# Side-chain changes in a minibinder against a NUMOD4 domain-containing protein

The target is a NUMOD4 domain-containing protein from *Culicoidibacter larvae*.

Target sequence: MNMEIWKKIPGLDVTYEASNTGKIQRQYRSKDKLLTGYHKRGKKVVKVKRQGKMVETSWSKLVWSAFNGPIPEGGYVRRKNCRLGYELDNLILLSNKQNGKMFGGLQKKADIVVYESDQEQRFFISARSAGRYLHLSYQTVLDTINNKIKKPIYPLRKATFEERQGIVGMVRQSRGINYIEE

Starting binder: MKLYLKDKGVFAEVFEWKGKFFLFLYKDGETPLSEDATIIPITDKTNFSPDEQLGLSPEEIKKIAKKLLEAQQ

This is the structural model for those sequences.
């Protein structure tokens, strides 16, 4: 029989508990109440009472911290598999640097690079990604897409604005995130 | 429409934009826009190269693309 384990979430004014199955409840004197949470910019969040105030907090952080302790400053908790729920086994602690690399979006000003031959077309999120695929230095890729190489070996170019918007838009629309360019 | 390739730890998705389909391949724990994601427009003439980073052969990628496109119908 699978046992559901509940532990107290550290650092909150009143007793909140999270389960290893990804549930969160608040203890009241006469009953416990399950929280529902809501989605905001692709993240599940919920308001909890902390330091006299109701503070919007990540669902993932609350579940993770109940079992693993306080999250280090700059830490970020995400699901390992976005198709699954907020079960403890599906959560991972990352640094902001790891999260930016792993789940971070396309840098706003980074060019998407297109490899375009008669037989293959492939899009790369960045010049570094293209360089890894083609075994070229980052600077070589940049020089190629910026037309600084007289006889380029590789058919590389910058994606057009429309292509960039299409690629990013397809993914963000599927995730319920509206793209807003700054 | 998403497939998960358990033996590789890879997700595959197809999206349509301007009448073209785009195949996105990315590792579990990443996103379709992650730096190491593979983004391939699918056409009748598309020849797939191996994906060394994700451990996928051209035949595997072709099969994935076919299955995802069939599911669109």
């Amino acid at each position: 029989m699978n046992m559901e384990i509940w532990k107290k979430i550290p650092g909150l004014d009143v007793t909140y508990e999270a389960s290893n199955t990804g549930k969160i409840q608040r203890q009241y004197r006469s009953k416990d109440k399950l929280l529902t949470g809501y989605h905001k910019r692709g993240k599940k969040v919920v308001k909890v009472k902390r330091q006299g105030k109701m503070v919007e907090t990540s669902w993932s952080k609350l579940v993770w911290s109940a079992f693993n302790g306080p999250i280090p400053e700059g830490g970020y908790v995400r699901r390992k598999n976005c198709r699954l729920g907020y079960e403890l086994d599906n959560l991972i602690l990352l640094s902001n640097k790891q999260n930016g690399k792993m789940f971070g979006g396309l840098q706003k000003k980074a060019d998407i690079v297109v490899y375009e031959s008669d037989q293959e077309q492939r899009f790369f999120i960045s010049a570094r990604s293209a360089g890894r695929y083609l075994h070229l230095s980052y600077q070589t890729v940049l020089d190629t897409i910026n037309n600084k190489i007289k006889k380029p070996i590789y058919p590389l170019r910058k994606a057009t604005f429309e292509e960039r918007q299409g690629i990013v838009g397809m993914v963000r629309q599927s995730r319920g995130i509206n793209y807003i360019e700054e | 429409m998403k497939l998960y390739l358990k033996d590789k730890g890879v997700f595959a998705e197809v999206f349509e934009w301007k009448g073209k389909f785009f195949l996105f391949l990315y590792k579990d724990g990443e996103t379709p826009l992650s730096e190491d994601a593979t983004i391939i427009p699918i056409t009748d003439k598309t020849n797939f190269s191996p994906d060394e980073q994700l451990g996928l052969s051209p035949e595997e990628i072709k099969k994935i693309a076919k299955k995802l496109l069939e599911a669109q119908q």

All structures and binding outcomes described here are predicted by computation, and none has been measured.

## The loop after strand 3 and the face of the sheet

The first variant changes the starting binder, which serves as the template, by L33R. Its predicted grip on the target neither tightens nor loosens. The loop leucine lies against target I125, V168 and V171, whereas the arginine hydrogen-bonds to the backbone of target G100, K101 and G104. The pose shifts, trading the salt bridge from binder E13 to target R175 for contacts around target Y179 and I180. Gains and losses appear to cancel, and the template keeps its leucine.

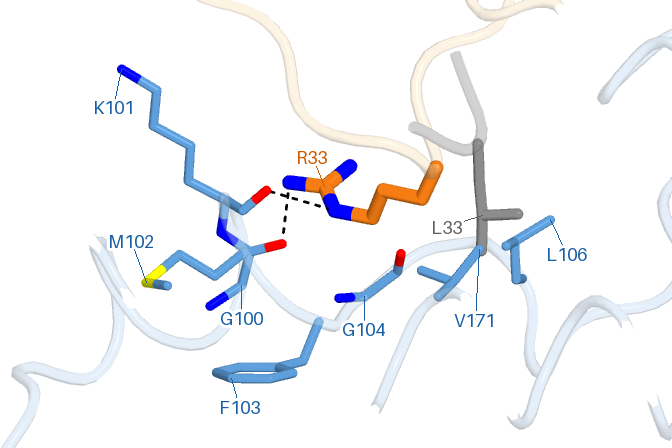
L33R near target G100, K101, G104 and V171, with the old binder laid onto the new pose, the old side chain gray, the new one orange and target residues blue. Dashes in these pictures mark polar contacts in a single prediction; the description keeps to bonds found in a majority of the models.

Together, the loop changes T31F, S49D and Q53W lower predicted affinity. In the template, T31 only grazes target M102, Q53 grazes target R132, and S49 hydrogen-bonds to target E120. An aspartate could repel E120, and the aromatic rings may be hard to accommodate, but the variant has no reliable pose in which to check either idea. It is set aside.

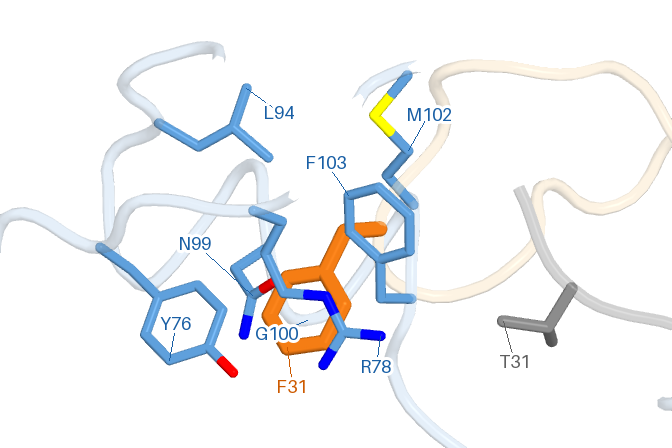
T31F near target N99, M102 and F103, with the variant laid onto the earlier design's pose.

Combining L3N, W17V and L33Y renders the binder far less potent in the prediction, and no dependable complex emerges. L3, on strand 1, has no steady target contact. W17, on strand 2, spans target E162, E163, G166 and M170, a stretch of helix that valine is probably too small to cover. Tyrosine may also fit poorly in the hydrophobic site of L33. The effects cannot be separated, and none of the changes is kept.

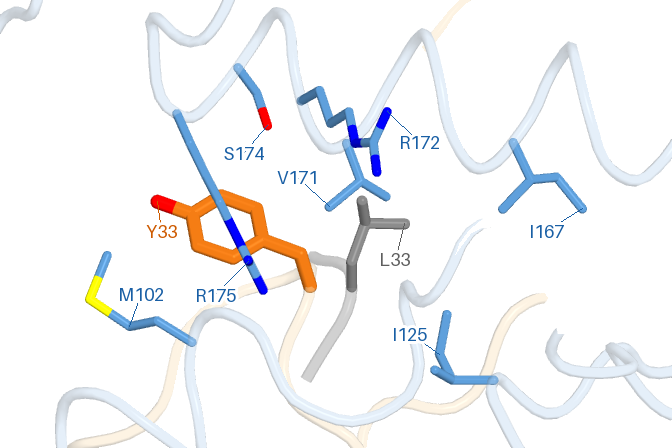
L33Y with target I125, I167, V171 and R175.

With F22Q alone, on strand 3, the modelled grip loosens greatly. The phenylalanine rests against target F123 and M170, and with glutamine the binder finds no convincing pose. A polar amide is a poor partner for an aromatic ring and a methionine, so the likely cause is lost hydrophobic packing, though the binder's own fold could also suffer. F22 stays.

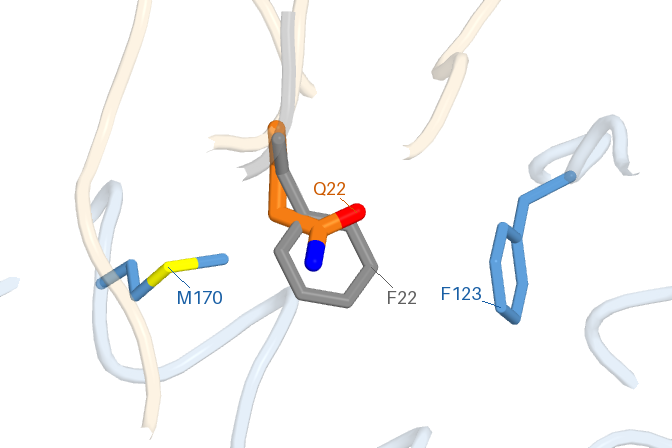
F22Q beside target F123 and M170.

Back in the loop, E35P leaves predicted affinity essentially unchanged. The glutamate forms a salt bridge with target R132 and a backbone hydrogen bond with target S129. Proline gives up both, but its backbone bonds to target S126, and binder I40 comes against target R122. The salt bridge seems replaceable, perhaps because water competes well for surface charges. The template retains E35.

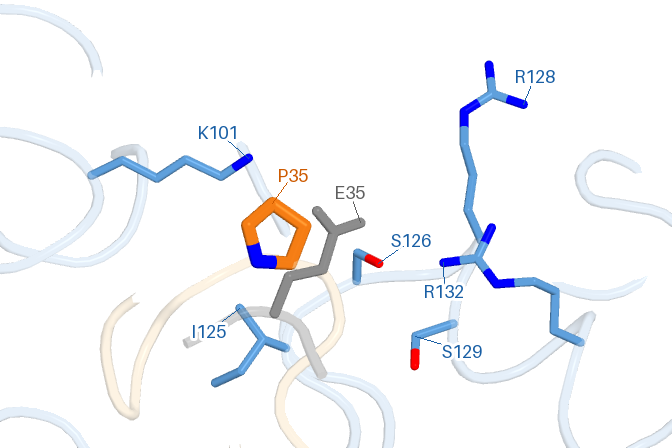
E35P with target S126, S129 and R132.

## Strand 4 and neighboring contacts

P41R, on strand 4, renders the binder far more potent in the prediction. Proline touches target Q121 and F123 but has no backbone NH to donate. Arginine stays against Q121 and forms a backbone-to-backbone hydrogen bond with it, extending the pairing between binder I39 and target F123. Binder N47 also gains a hydrogen bond to target Q119. Much of the benefit plausibly comes from freeing the backbone to pair as a strand, and this variant becomes the template.

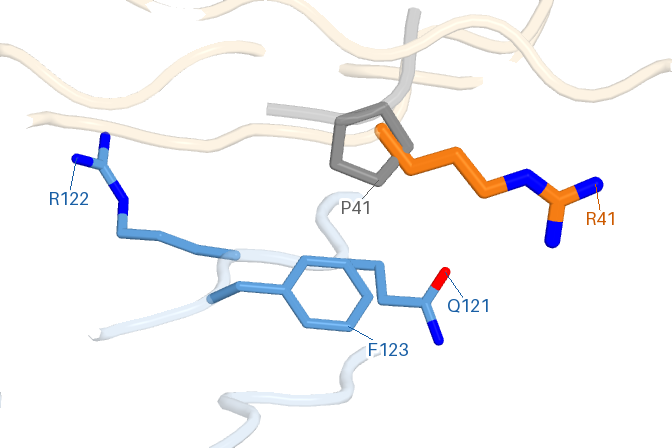
P41R alongside target Q121, R122 and F123.

When Y26K, L33Y and R41K are made together, the predicted grip loosens greatly. On strand 3, Y26 hydrogen-bonds to target R175, while lysine, which shares that residue's charge, only brushes target S174. Y33 leaves the leucine's hydrophobic site for target M102 and Y179, and the shifted pose separates binder F24 from target I167 and binder E13 from target R175. K41 preserves the backbone bond to target Q121, which suggests that the trouble lies mainly at the other positions. The template stands.

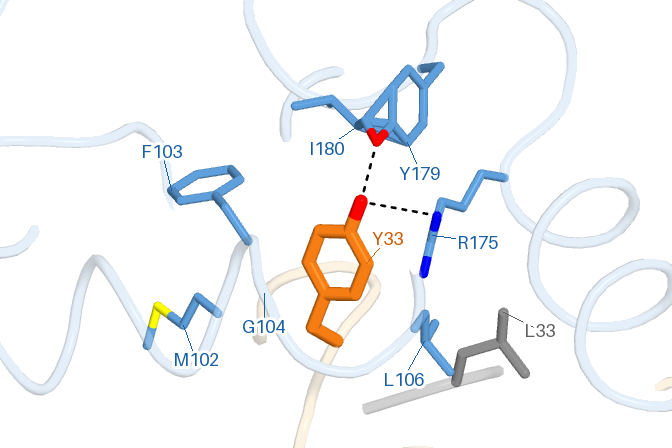
L33Y near target M102, R175 and Y179, with the old binder laid onto the new pose.

The effect of T43R, just beyond strand 4, is to raise predicted affinity. Threonine makes no lasting contact, whereas the longer arginine hydrogen-bonds to the backbone of target S117. That loop is flanked by the acidic E116, D118 and E120, so a positive charge probably suits it too. R43 joins the template.

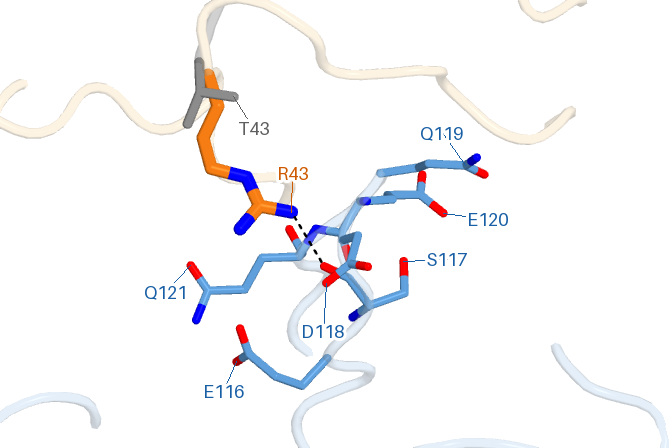
T43R beside target E116, S117, D118 and E120.

The combination of F22M, E30L and R43D renders the binder less potent, as modelled. M22 still meets target F123 and M170, and the loop residue L30 settles against target M102, where glutamate only skimmed K101. D43 loses the bond to target S117 and brings negative charge toward the acidic loop. The pose also shifts, breaking the salt bridge from binder E13 to target R175. The charge reversal is a reasonable suspect, though it is not isolated, and the variant is dropped.

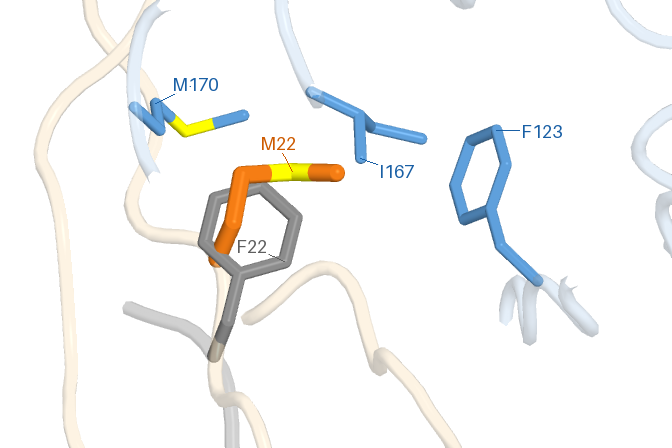
F22M with target F123, I167 and M170.

## The first strands and the edge of the sheet

With L3R, F15L and N47E, the predicted grip tightens. Position 3 makes no steady target contact with either side chain. On strand 2, L15 covers target M170, V171 and S174 as phenylalanine does, so this patch evidently needs no aromatic ring. The loop residue E47 keeps the asparagine's backbone pairing with target Q119. These contacts do not explain the gain, and the changes are carried forward as a group.

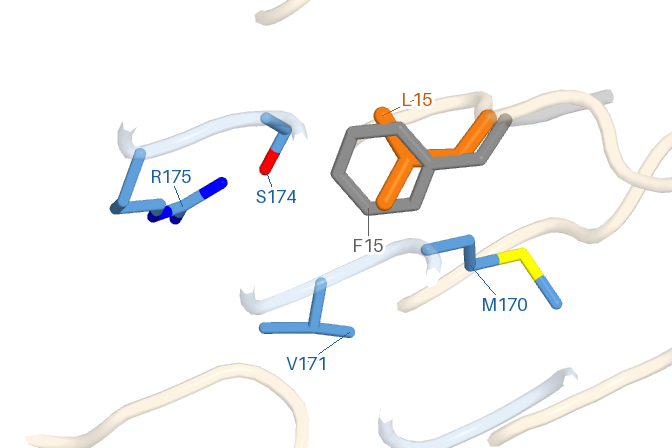
F15L against target M170, V171 and S174.

Adding G9K, T38A and E47Q raises predicted affinity. Position 9, on strand 2, remains without a steady contact, and position 38, on strand 4, stays at the fringe of target R122. Q47 maintains the pairing with target Q119, while binder R41 gains a further hydrogen bond to target Q121. Removing a negative charge near the acidic loop may help, but no single change can claim the credit. All three enter the template.

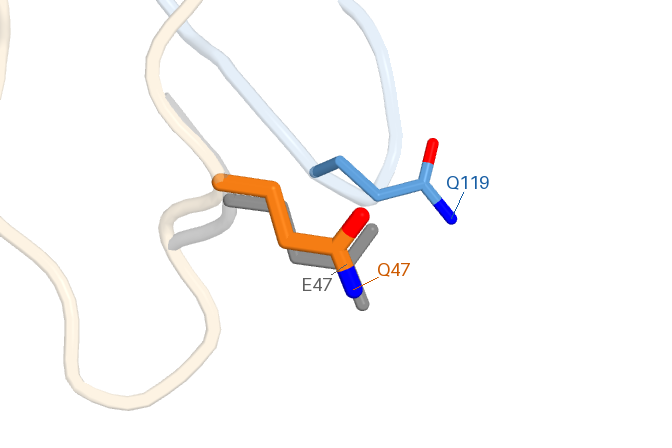
E47Q next to target Q119.

I40V renders the binder neither more nor less potent in the prediction. Both residues are β-branched, which suits strand 4, and both lean against target R122. The extra carbon of isoleucine appears to matter little, and the template keeps I40.

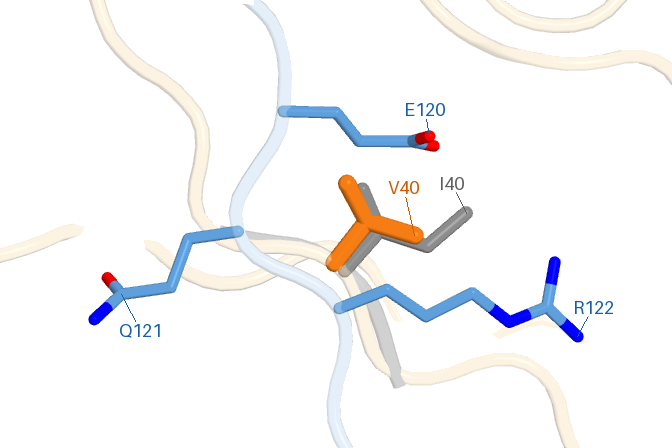
I40V with target E120, Q121 and R122.

## Around target R122, R132 and R175

The predicted grip of the Y26F, E35K and E52A variant neither tightens nor loosens. Without a hydroxyl, F26 cannot make the tyrosine's hydrogen bond to target R175. K35 keeps the backbone bond to target S129 but loses the glutamate's links to S126 and R132. A52 gives up a glancing loop contact with target H135, and binder L33 slips off target I125. These interactions seem dispensable in this combination, but the template is left as it is.

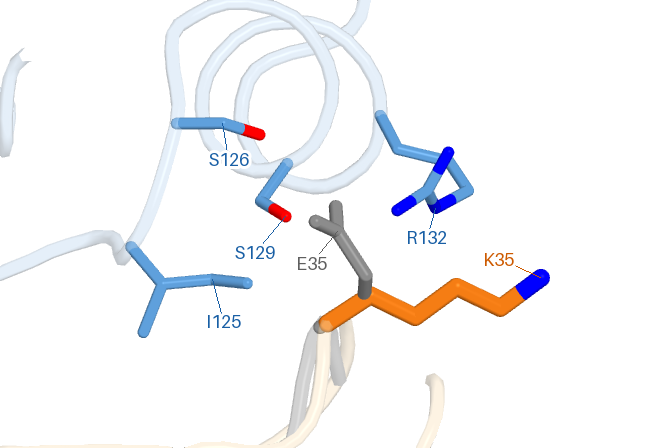
E35K with target S126, S129 and R132.

D51H, in the loop after strand 4, keeps predicted affinity about level. The aspartate's salt bridge with target R122 becomes a hydrogen bond, and the histidine ring rests against target Y133. Elsewhere, binder I39 gains contact with target I167, while binder E35 loses its salt bridge with target R132. A polar partner for R122 may suffice without a full charge. D51 is retained.

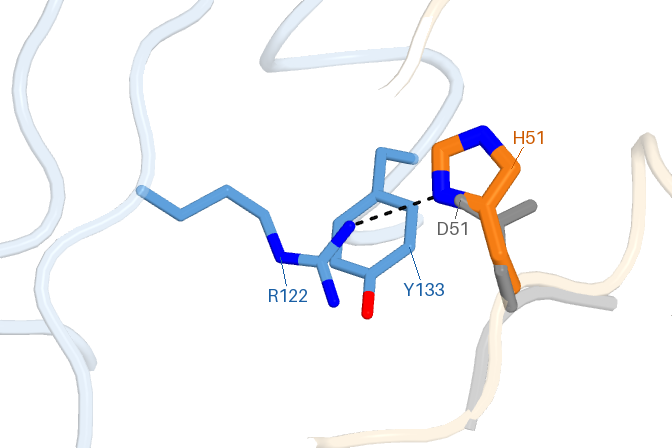
D51H with target R122 and Y133.

Together, F22Y, D51L and E52L render the binder far less potent in the prediction. Y22 still contacts target F123 and M170, though it brings a hydroxyl to a hydrophobic site. L51 cannot replace the salt bridge with target R122, and neither leucine finds a steady partner. The pose shifts, and binder R41, Q47 and S49 lose hydrogen bonds to target Q121, Q119 and E120, respectively. This fraying may account for the loss, although its source is uncertain. None of the changes is adopted.

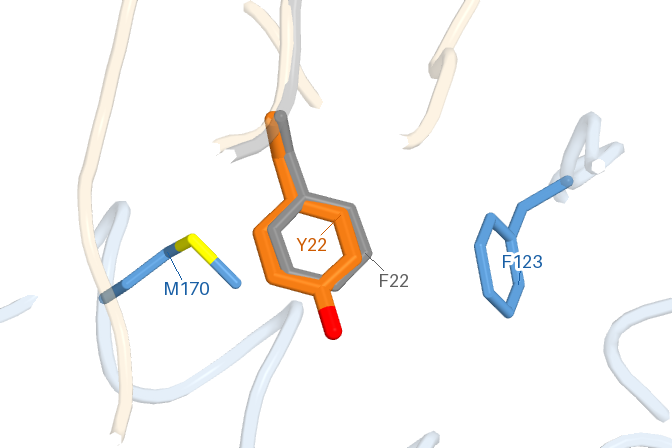
F22Y beside target F123 and M170.

With Q53E, the modelled grip stays much the same. Glutamine lies at the margin of target R132 and Y133, and glutamate makes no steady contact despite the nearby positive charge. A salt bridge that the template now has between binder R43 and target E116 also disappears, at no evident cost. Q53 remains.

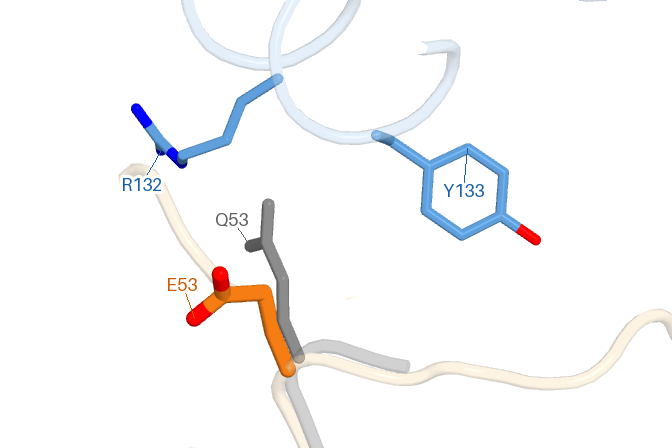
Q53E near target R132 and Y133.

The joint effect of Y26L, I40M and R41K is to lower predicted affinity sharply, leaving no trustworthy pose. Leucine removes both the ring and the hydroxyl facing target R175. Methionine replaces a β-branched residue beside target R122, and lysine offers target Q121 fewer hydrogen-bonding options than arginine. Any of these might contribute, and the template is unchanged.

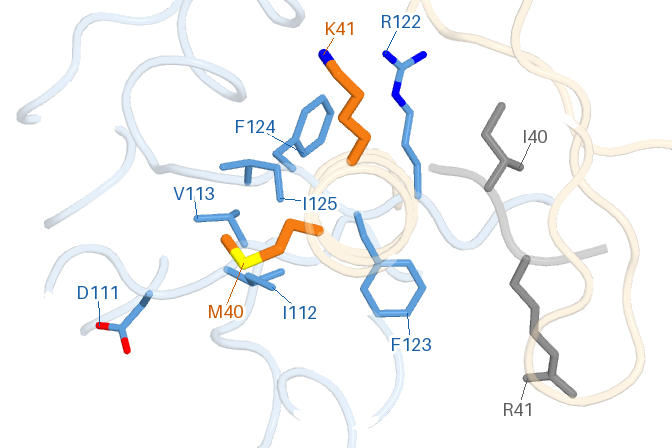
I40M and R41K near target R122 and F123, with the variant laid onto the earlier design's pose.

Y26F with E52N and Q53L renders the binder far less potent, as computed. F26 again lacks the hydrogen bond to target R175, while N52 and L53 lose marginal contacts with target H135, R132 and Y133. Binder K67 gains contact with target Y133, but binder R41, R43 and Q47 lose polar links to target Q121, E116 and Q119. Since Y26F is tolerated in an earlier combination, the loop changes may be disturbing this edge, alone or in concert with it. The variant is not kept.

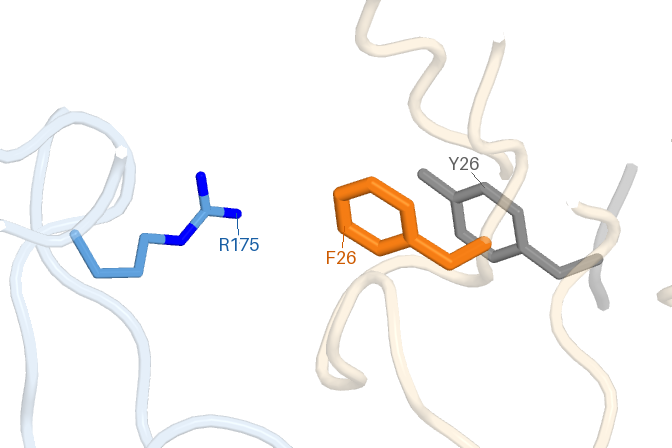
Y26F beside target R175.

## The interface as a whole

The best design is the template carrying L3R, G9K, F15L, T38A, P41R, T43R and N47Q. It is predicted to bind far better than the starting binder, and its interface is modelled with confidence.

Final binder: MKRYLKDKKVFAEVLEWKGKFFLFLYKDGETPLSEDAAIIRIRDKTQFSPDEQLGLSPEEIKKIAKKLLEAQQ

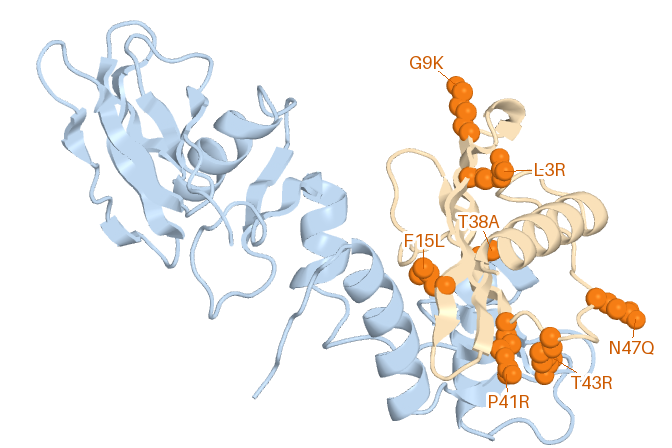
The final complex, with the target pale blue, the binder pale orange and side chains that differ from the start shown as orange spheres.

The predictions favor backbone pairing along the target's Q119 to F123 segment, supplied by binder I39, R41 and Q47. Arginine at 41, which can donate a backbone hydrogen bond, is strongly preferred to proline. At 43, arginine suits the acidic loop around target S117, while aspartate appears only in a variant predicted to be weaker.

They also favor hydrophobic cover for target F123, I167, M170 and V171, provided by binder L15, W17, F22, F24 and L33. F22 has the clearest support, and glutamine there is the substitution most clearly to avoid. Shrinking W17, putting tyrosine at 33, or removing the ring at 26 together with R41K all accompany large predicted losses, though none is tested alone.

The polar rim is more forgiving in these models: the salt bridge of binder E35 and the hydroxyl of Y26 can be spared in some variants. Binder positions 51 to 53 nevertheless seem best kept polar or small, with aspartate or histidine at 51 facing target R122, since every variant with a bulky hydrophobic residue there is predicted to bind less well.